# Designing a minibinder for a bacterial P-II protein

The target is a bacterial nitrogen regulatory protein of the P-II family.

Target sequence: MKFSVLVAIVSEELEDKAIDIARKEGAGGVTILHGTGIGLKEKKIFFGLTYEGRESILLFVLEKKLALKVLKALNRELDLEKEEHGIAFTIPIEHLGGINKEELSKFQEEIEEEI

Starting binder, the first parent: SNSEKLSAILAILVAALAVLARSQRNGGKELGRYSIDGHKVSGPFSDEQSDELYELFQEFLKLDINDPKKIKKLEKRLKKFQKRANKEAEKLQQ

Co-folded model of the target and the binder:
């Protein structure tokens, strides 16, 4: 059985919708991070000021076929062909040495205890 | 603490992945920057840097959260990757 990490980077406004889409397709736990990004070319067009867009980064550890199923659902339902809506992709897990989706959840819990 | 190191590792890795993903969407050459929890990573990345990022991410996925030596080693490698990537991006701005 092969696993992948599905990464979805979406605006904060789409975070809940992205999670709901993934859950409907059968995804379990998710790790959520928040960040800001700047495409310098994009920001110059917008009033010549630097604007840092607030985004949510969603990490899912999923079986390979499920990861693709969720990826396709995200692309379709969030219309990710539009750059401002976000981007999603998968990274294969080369060596699954006892790791599963619950290992990533433990990592998230440890970070949250620090906050 | 190990929790602080894990948070930094994840923030830098994910910021780097965001840089890579956005750069690849725009032809692999666009200068950009991403920040998570104060950890900033700038691109674009060379093929070598992209390969190294992939390896670092795979090491993270294998990481035993109860092994402080491996956590510290990965943090050091990732911060070195971050410093190199940011330095190279600065050169491209000039």
């Amino acid at each position: 059985m092969k696993f992948s990490v599905l990464v979805a980077i979406v605006s904060e406004e789409l975070e809940d919708k992205a999670i709901d889409i993934a859950r409907k397709e059968g995804a379990g736990g998710v790790t959520i991070l928040h960040g800001t990004g700047i495409g310098l070319k994009e920001k110059k067009i917008f009033f010549g000021l630097t604007y840092e867009g607030r985004e949510s980064i969603l990490l899912f550890v999923l079986e390979k076929k499920l990861a693709l199923k969720v990826l396709k659902a995200l692309n379709r339902e969030l219309d990710l062909e539009k750059e401002e809506h976000g981007i999603a992709f998968t990274i294969p897990i080369e060596h699954l040495g006892g790791i599963n989706k619950e290992e990533l959840s433990k990592f998230q819990e440890e970070i949250e205890e620090e906050i | 603490s190990n929790s602080e190191k894990l948070s930094a590792i994840l923030a830098i890795l994910v910021a780097a992945l965001a840089v890579l993903a956005r750069s690849q969407r725009n032809g692999g050459k666009e200068l950009g920057r991403y920040s998570i929890d104060g950890h900033k990573v700038s691109g674009p990345f060379s093929d070598e840097q992209s390969d190294e990022l992939y390896e670092l991410f795979q090491e993270f996925l294998k990481l035993d959260i109860n092994d402080p030596k491996k956590i510290k080693k990965l943090e050091k490698r990732l911060k070195k990757f971050q410093k190199r990537a940011n330095k190279e991006a600065e050169k491209l701005q000039q």

All structures and binding effects described here are computed predictions, and none comes from a laboratory measurement.

## 1. E30M and Q58M

Do E30M and Q58M weaken binding? Yes, the prediction is that they weaken it greatly.

Binder Q58, in helix 2, hydrogen-bonds to the backbone of target P92 and E94, while loop residue E30 only grazes target L40 and K41. The mutant has no reliable docked position. Methionine's side chain cannot reproduce glutamine's hydrogen bonds, which makes Q58M a suspect, although neither replacement is tested alone.

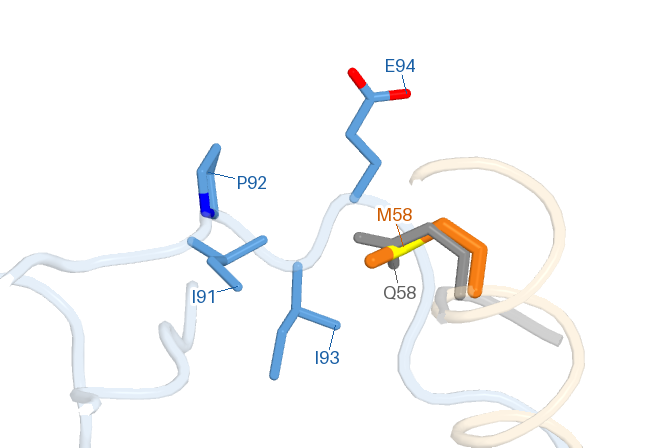
Q58M, with the old side chain gray, the new one orange, and target I91, P92, I93 and E94 blue. Each close-up shows one of several predicted models, with close polar atoms joined by dashes; a bond that most other predictions lack is treated as absent in the text.

## 2. I36Q

How should I36Q rank against the parent? Below it in predicted binding.

I36, on the binder's first strand, rests against target I57. With glutamine there, the binder's placement becomes uncertain. A polar amide probably makes a poor partner for this hydrophobic spot.

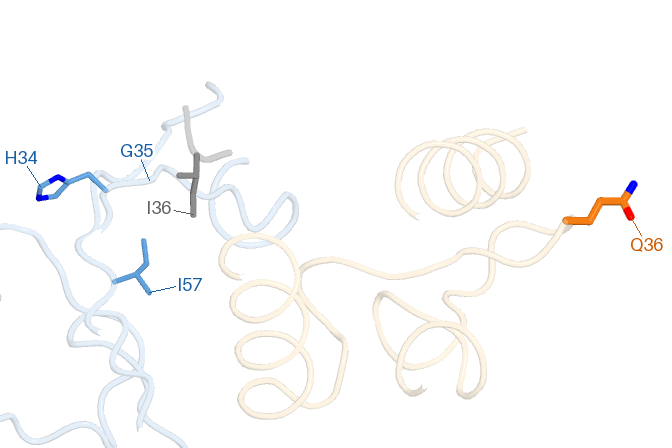
I36Q laid onto the parent's pose, near target H34, G35 and I57.

## 3. R33L and I36L

If the parent acquires R33L and I36L, which way does binding move? Steeply downward, the prediction says.

Binder R33 pairs its backbone with target I38, and I36 meets target I57. No convincing complex emerges for the mutant. Leucine can make backbone bonds and is hydrophobic, so the old contacts offer no simple explanation, though shape or charge may matter.

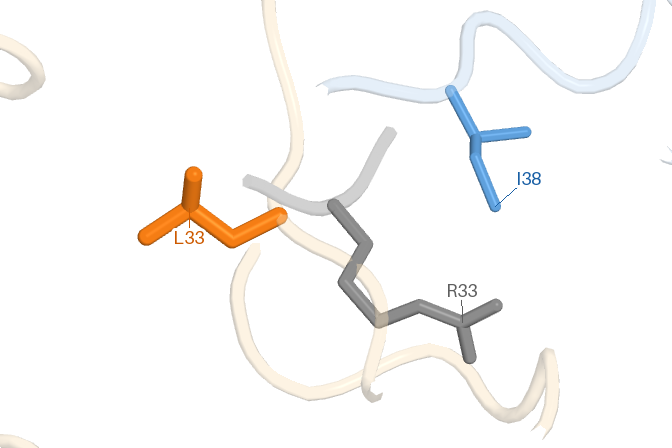
R33L superimposed on the parent's pose, beside target I38.

## 4. S3Y and S35G

Do S3Y and S35G weaken binding? Yes, by a wide predicted margin.

In helix 1, binder S3 hydrogen-bonds to target E114, while S35 pairs backbones with target T36. The mutant cannot be placed with confidence. Glycine may loosen the strand, or tyrosine may be too bulky for the serine's site.

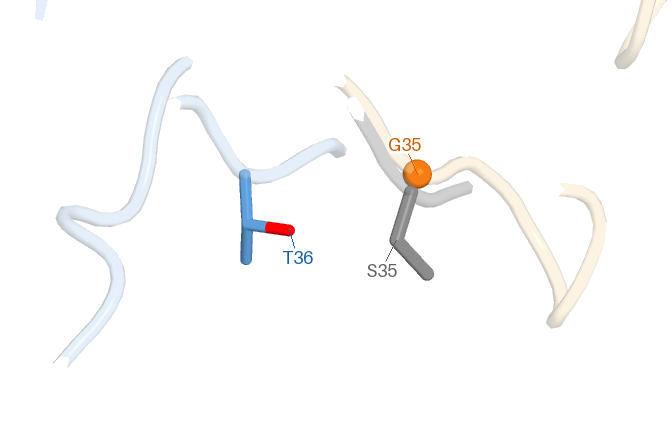
S35G opposite target T36.

## 5. A21L

Where does A21L rank against the parent? Far below it in computed binding.

Binder A21, in helix 1, tucks its methyl group against target I87 and F89. Leucine is also hydrophobic, yet leaves no dependable binding arrangement. The likely problem is size, with too little room between helix and target.

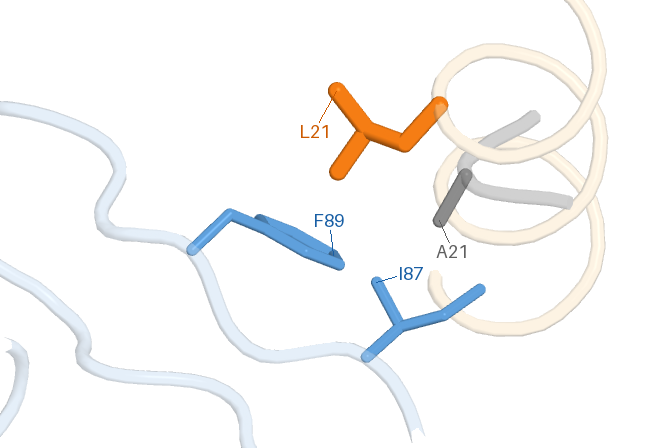
A21L next to target I87 and F89.

## 6. I65P

Which way would binding move with I65P? Strongly upward, according to the prediction.

In a binder loop, I65 has no lasting contact with the target, whereas proline settles against target G98 and I99. Its ring restricts the backbone and may hold the loop in a shape that suits this stretch. This mutant becomes the parent.

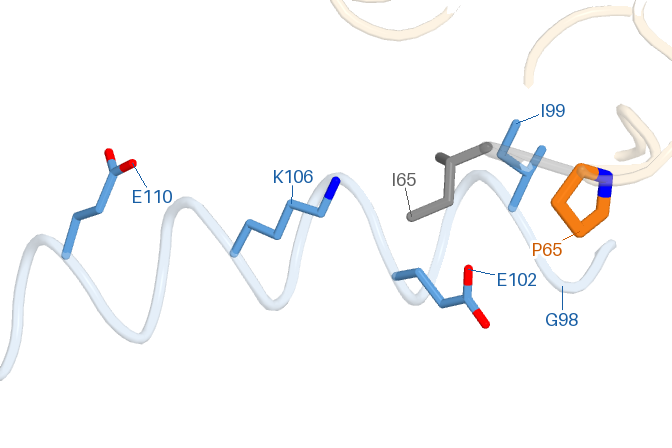
I65P with target G98, I99, E102, K106 and E110.

## 7. S35T

Does S35T weaken binding? Yes, it is predicted to.

Threonine adds a methyl group to the binder strand and keeps the backbone bond to target T36. Elsewhere, binder L61 loses a backbone hydrogen bond to target N100. The local contacts do not explain the decline.

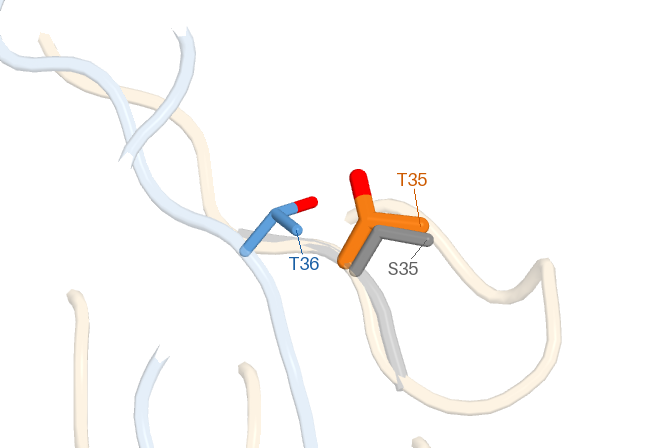
S35T beside target T36.

## 8. L31P and Q93L

How should the mutant with L31P and Q93L rank? Below the parent in modelled binding.

Binder loop residue L31 touches target L40 and K41 and pairs backbones with L40. Proline keeps only the packing against L40. In helix 3, Q93L turns a glancing contact with that same leucine into a fuller one. Proline has no backbone NH to donate, so the missing bond plausibly outweighs the added packing.

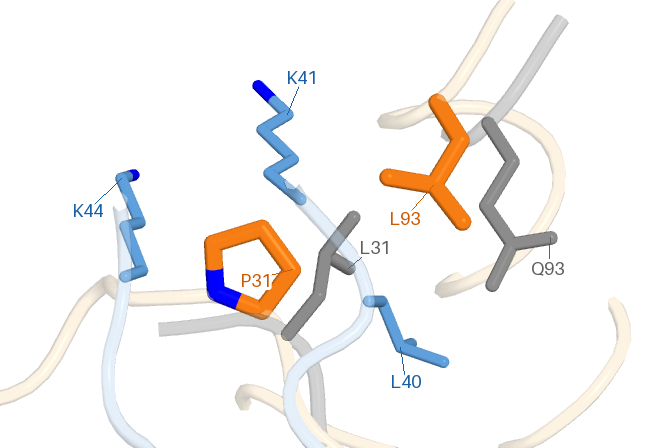
L31P and Q93L around target L40, K41 and K44.

## 9. R33I and Y34F

Where does binding go if the parent takes on R33I and Y34F? It is expected to fall sharply.

On the binder strand, I33 retains the backbone bond to target I38 but gives up arginine's packing there and its salt bridge to target E52. F34 still covers target G35 through G37 and adds I9, but lacks the hydroxyl that bonds to target E55. Either polar loss could be costly, and binder L61 also loses its bond to target N100.

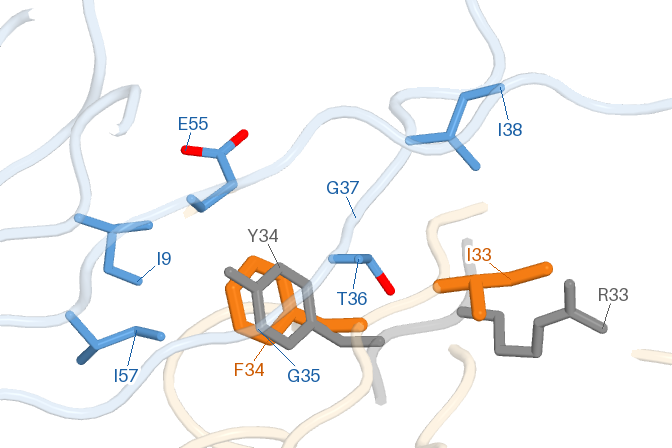
Y34F and R33I with target I9, G35 through I38, E55 and I57.

## 10. K62S and Q93L

Do K62S and Q93L weaken binding? No, they strengthen it in the prediction.

In helix 2, binder S62 lies against target H95, as lysine does. L93 again sits against target L40, now joined by binder R33. This extra packing may help, and the gain comes despite losing the bond from binder L61 to target N100. Q93L also appears in mutant 8, so it guarantees nothing by itself. Both replacements carry forward.

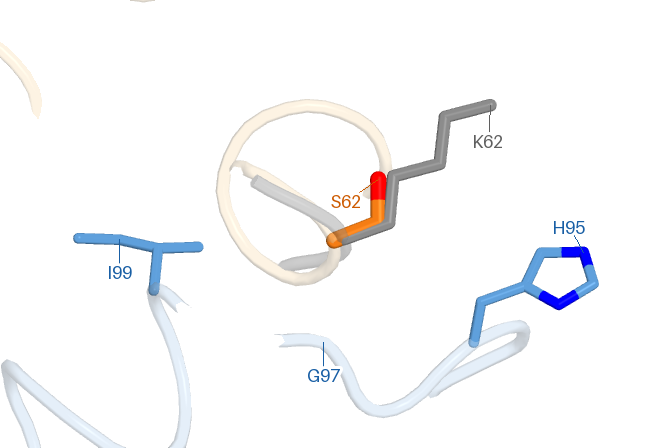
K62S near target H95, G97 and I99.

## 11. Y34M

Where does Y34M stand against the parent? Lower in predicted binding.

Binder Y34 spreads across target G35 through G37, touches F47 and I57, and hydrogen-bonds to E55. Methionine touches only G35, T36 and E55, without that bond, and binder R33 stops packing against target I38 and L40. A flat ring probably suits this glycine-rich surface better than a flexible chain.

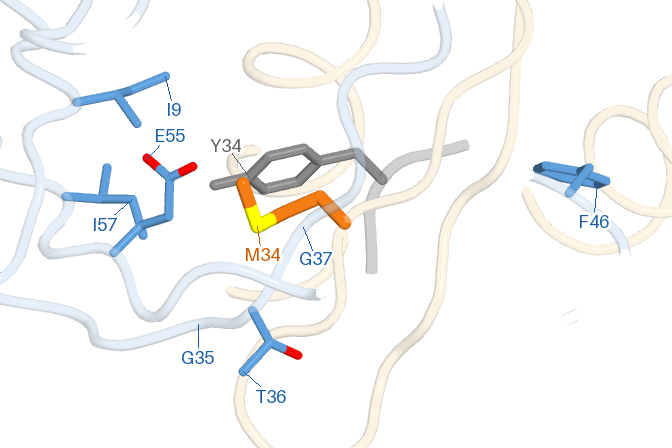
Y34M among target I9, G35 through G37, F46, E55 and I57.

## 12. V19A and R22A

Which direction does binding take with V19A and R22A? A long way down, as modelled.

In helix 1, binder V19 merely brushes target F46. R22 forms a salt bridge with target E55, bonds to the E83 backbone, and leans on F46, F47, G86 and I87. The alanines keep none of this, and A22 meets target G39 instead. The binder shifts, with L31 and R33 leaving target L40. Losing arginine seems the likelier cause, though it is not isolated.

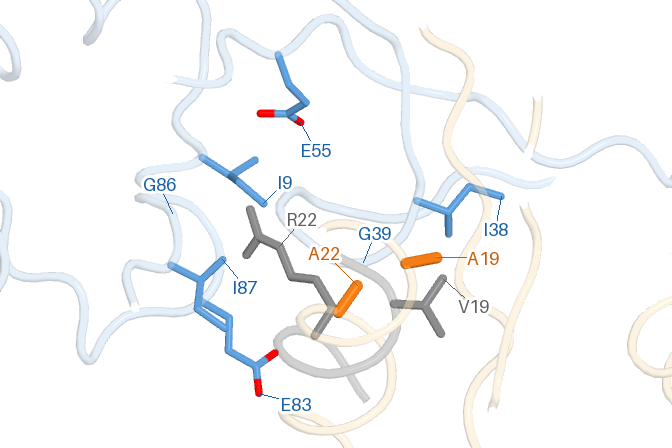
R22A and V19A with target G39, E55, E83, G86 and I87.

## 13. Y34W and F60L

Do Y34W and F60L weaken binding? Yes, the computed loss is large.

Binder W34 still lies on the target strand but loses the hydrogen bond to E55 and contact with G35, F47 and I57. In helix 2, binder F60 rests on target I99, which leucine scarcely reaches. Binder E30 also comes near the like-charged target E42. Any of these changes could contribute.

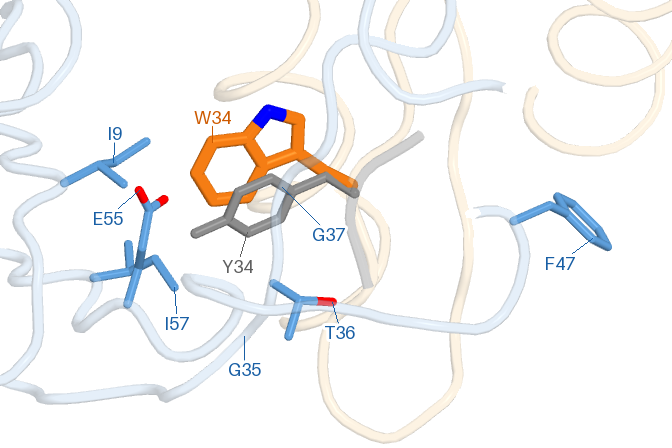
Y34W with target I9, G35 through G37, F47, E55 and I57.

## 14. R25W and Y34L

How does the mutant with R25W and Y34L rank? Far beneath the parent in predicted binding.

From helix 1, binder R25 hydrogen-bonds to the backbone of target L80, E83 and G86. Tryptophan cannot match arginine's fan of donors, and leucine cannot supply Y34's bond to target E55. No trustworthy pose remains, perhaps because both anchors go together.

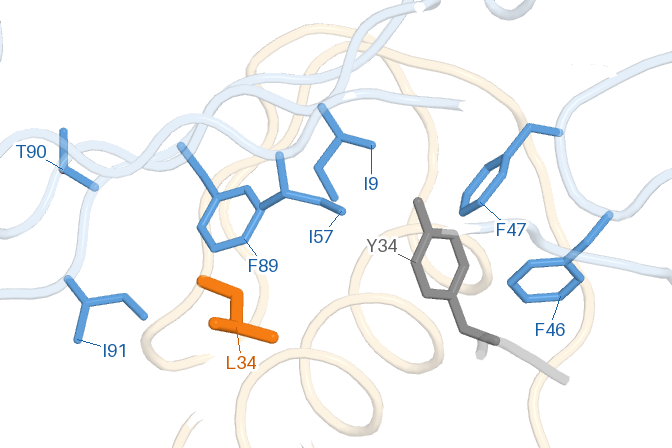
Y34L laid onto the parent's pose, with target I9, F46, F47, I57 and F89 through I91.

## 15. V19K and Y54E

If the parent acquires V19K and Y54E, where does binding head? Downward, the prediction suggests.

In helix 2, binder Y54 lies against target I91 and hydrogen-bonds to E94. Neither new residue holds a stable target contact. Glutamate plausibly suits this site poorly, since it removes the ring and shares E94's charge, but V19K may also contribute.

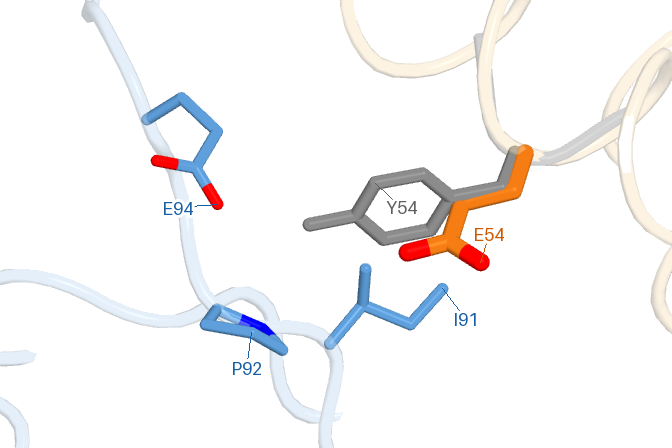
Y54E near target I91, P92 and E94.

## 16. R22K and F60Y

Do R22K and F60Y weaken binding? No, they are predicted to strengthen it.

Binder K22 keeps the salt bridge to target E55 while shedding arginine's other contacts, suggesting that charge is what matters most here. Y60 preserves aromatic packing against target I99, and binder L61 regains its backbone bond to target N100. The credit cannot be divided between the replacements, and both join the parent.

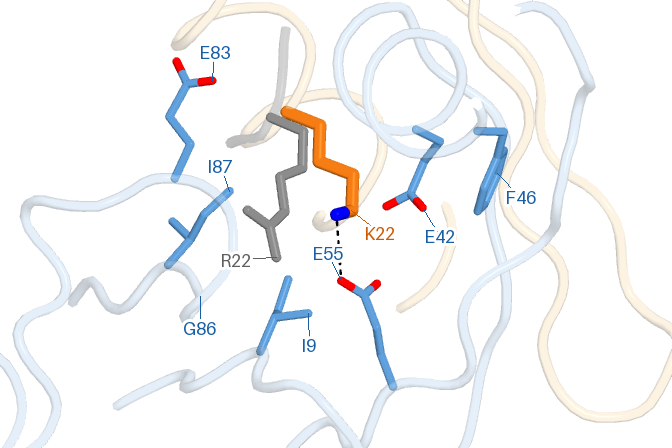
R22K with target E42, F46, E55, E83, G86 and I87.

## 17. S35T

How should S35T rank against this parent? About level in predicted binding.

Either binder residue makes the backbone bond to target T36. The same replacement is unfavorable in mutant 7, so its cost appears to depend on the surrounding sequence.

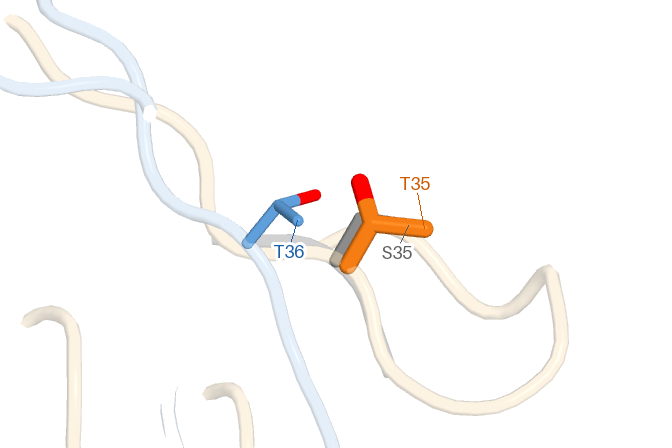
S35T across from target T36.

## What the target wants from a binder

The best design is mutant 16, which carries R22K, F60Y, K62S, I65P and Q93L. It is predicted to bind far better than the starting design, with a confidently modelled interface.

Final sequence: SNSEKLSAILAILVAALAVLAKSQRNGGKELGRYSIDGHKVSGPFSDEQSDELYELFQEYLSLDPNDPKKIKKLEKRLKKFQKRANKEAEKLLQ

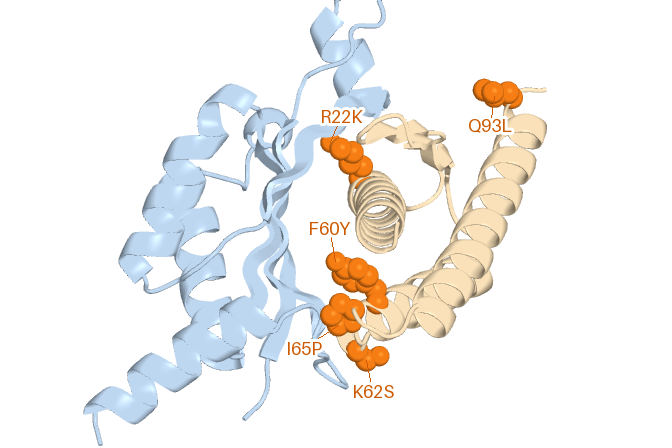
The final complex, with the target pale blue, the binder pale orange, and side chains that differ from the start as orange spheres.

The predictions favor a binder strand whose positions 33 and 35 pair backbones with target I38 and T36. Between them, tyrosine at 34 offers both a flat ring and a hydroxyl for target E55, while isoleucine at 36 covers target I57.

In helix 1, they favor a small alanine at 21 against target I87 and F89, a positive charge at 22 for target E55, and arginine at 25 for the target backbone. Binder L6, L10, V14 and L17 add hydrophobic contacts, though these go untested.

In helix 2, the favored design keeps Y54 and Q58 bonded to target E94, with F57 and L61 against target V5. An aromatic ring at 60 and proline in the following loop both meet target I99. I65P is the only predicted gain traceable to a single replacement.

The predictions argue against bulk at binder position 21, a polar side chain at 36, and replacing Y34. With less certainty, because the replacements come in pairs, they also discourage proline at 31, glycine at 35, and removing the polar groups at 22, 25, 33, 54 and 58.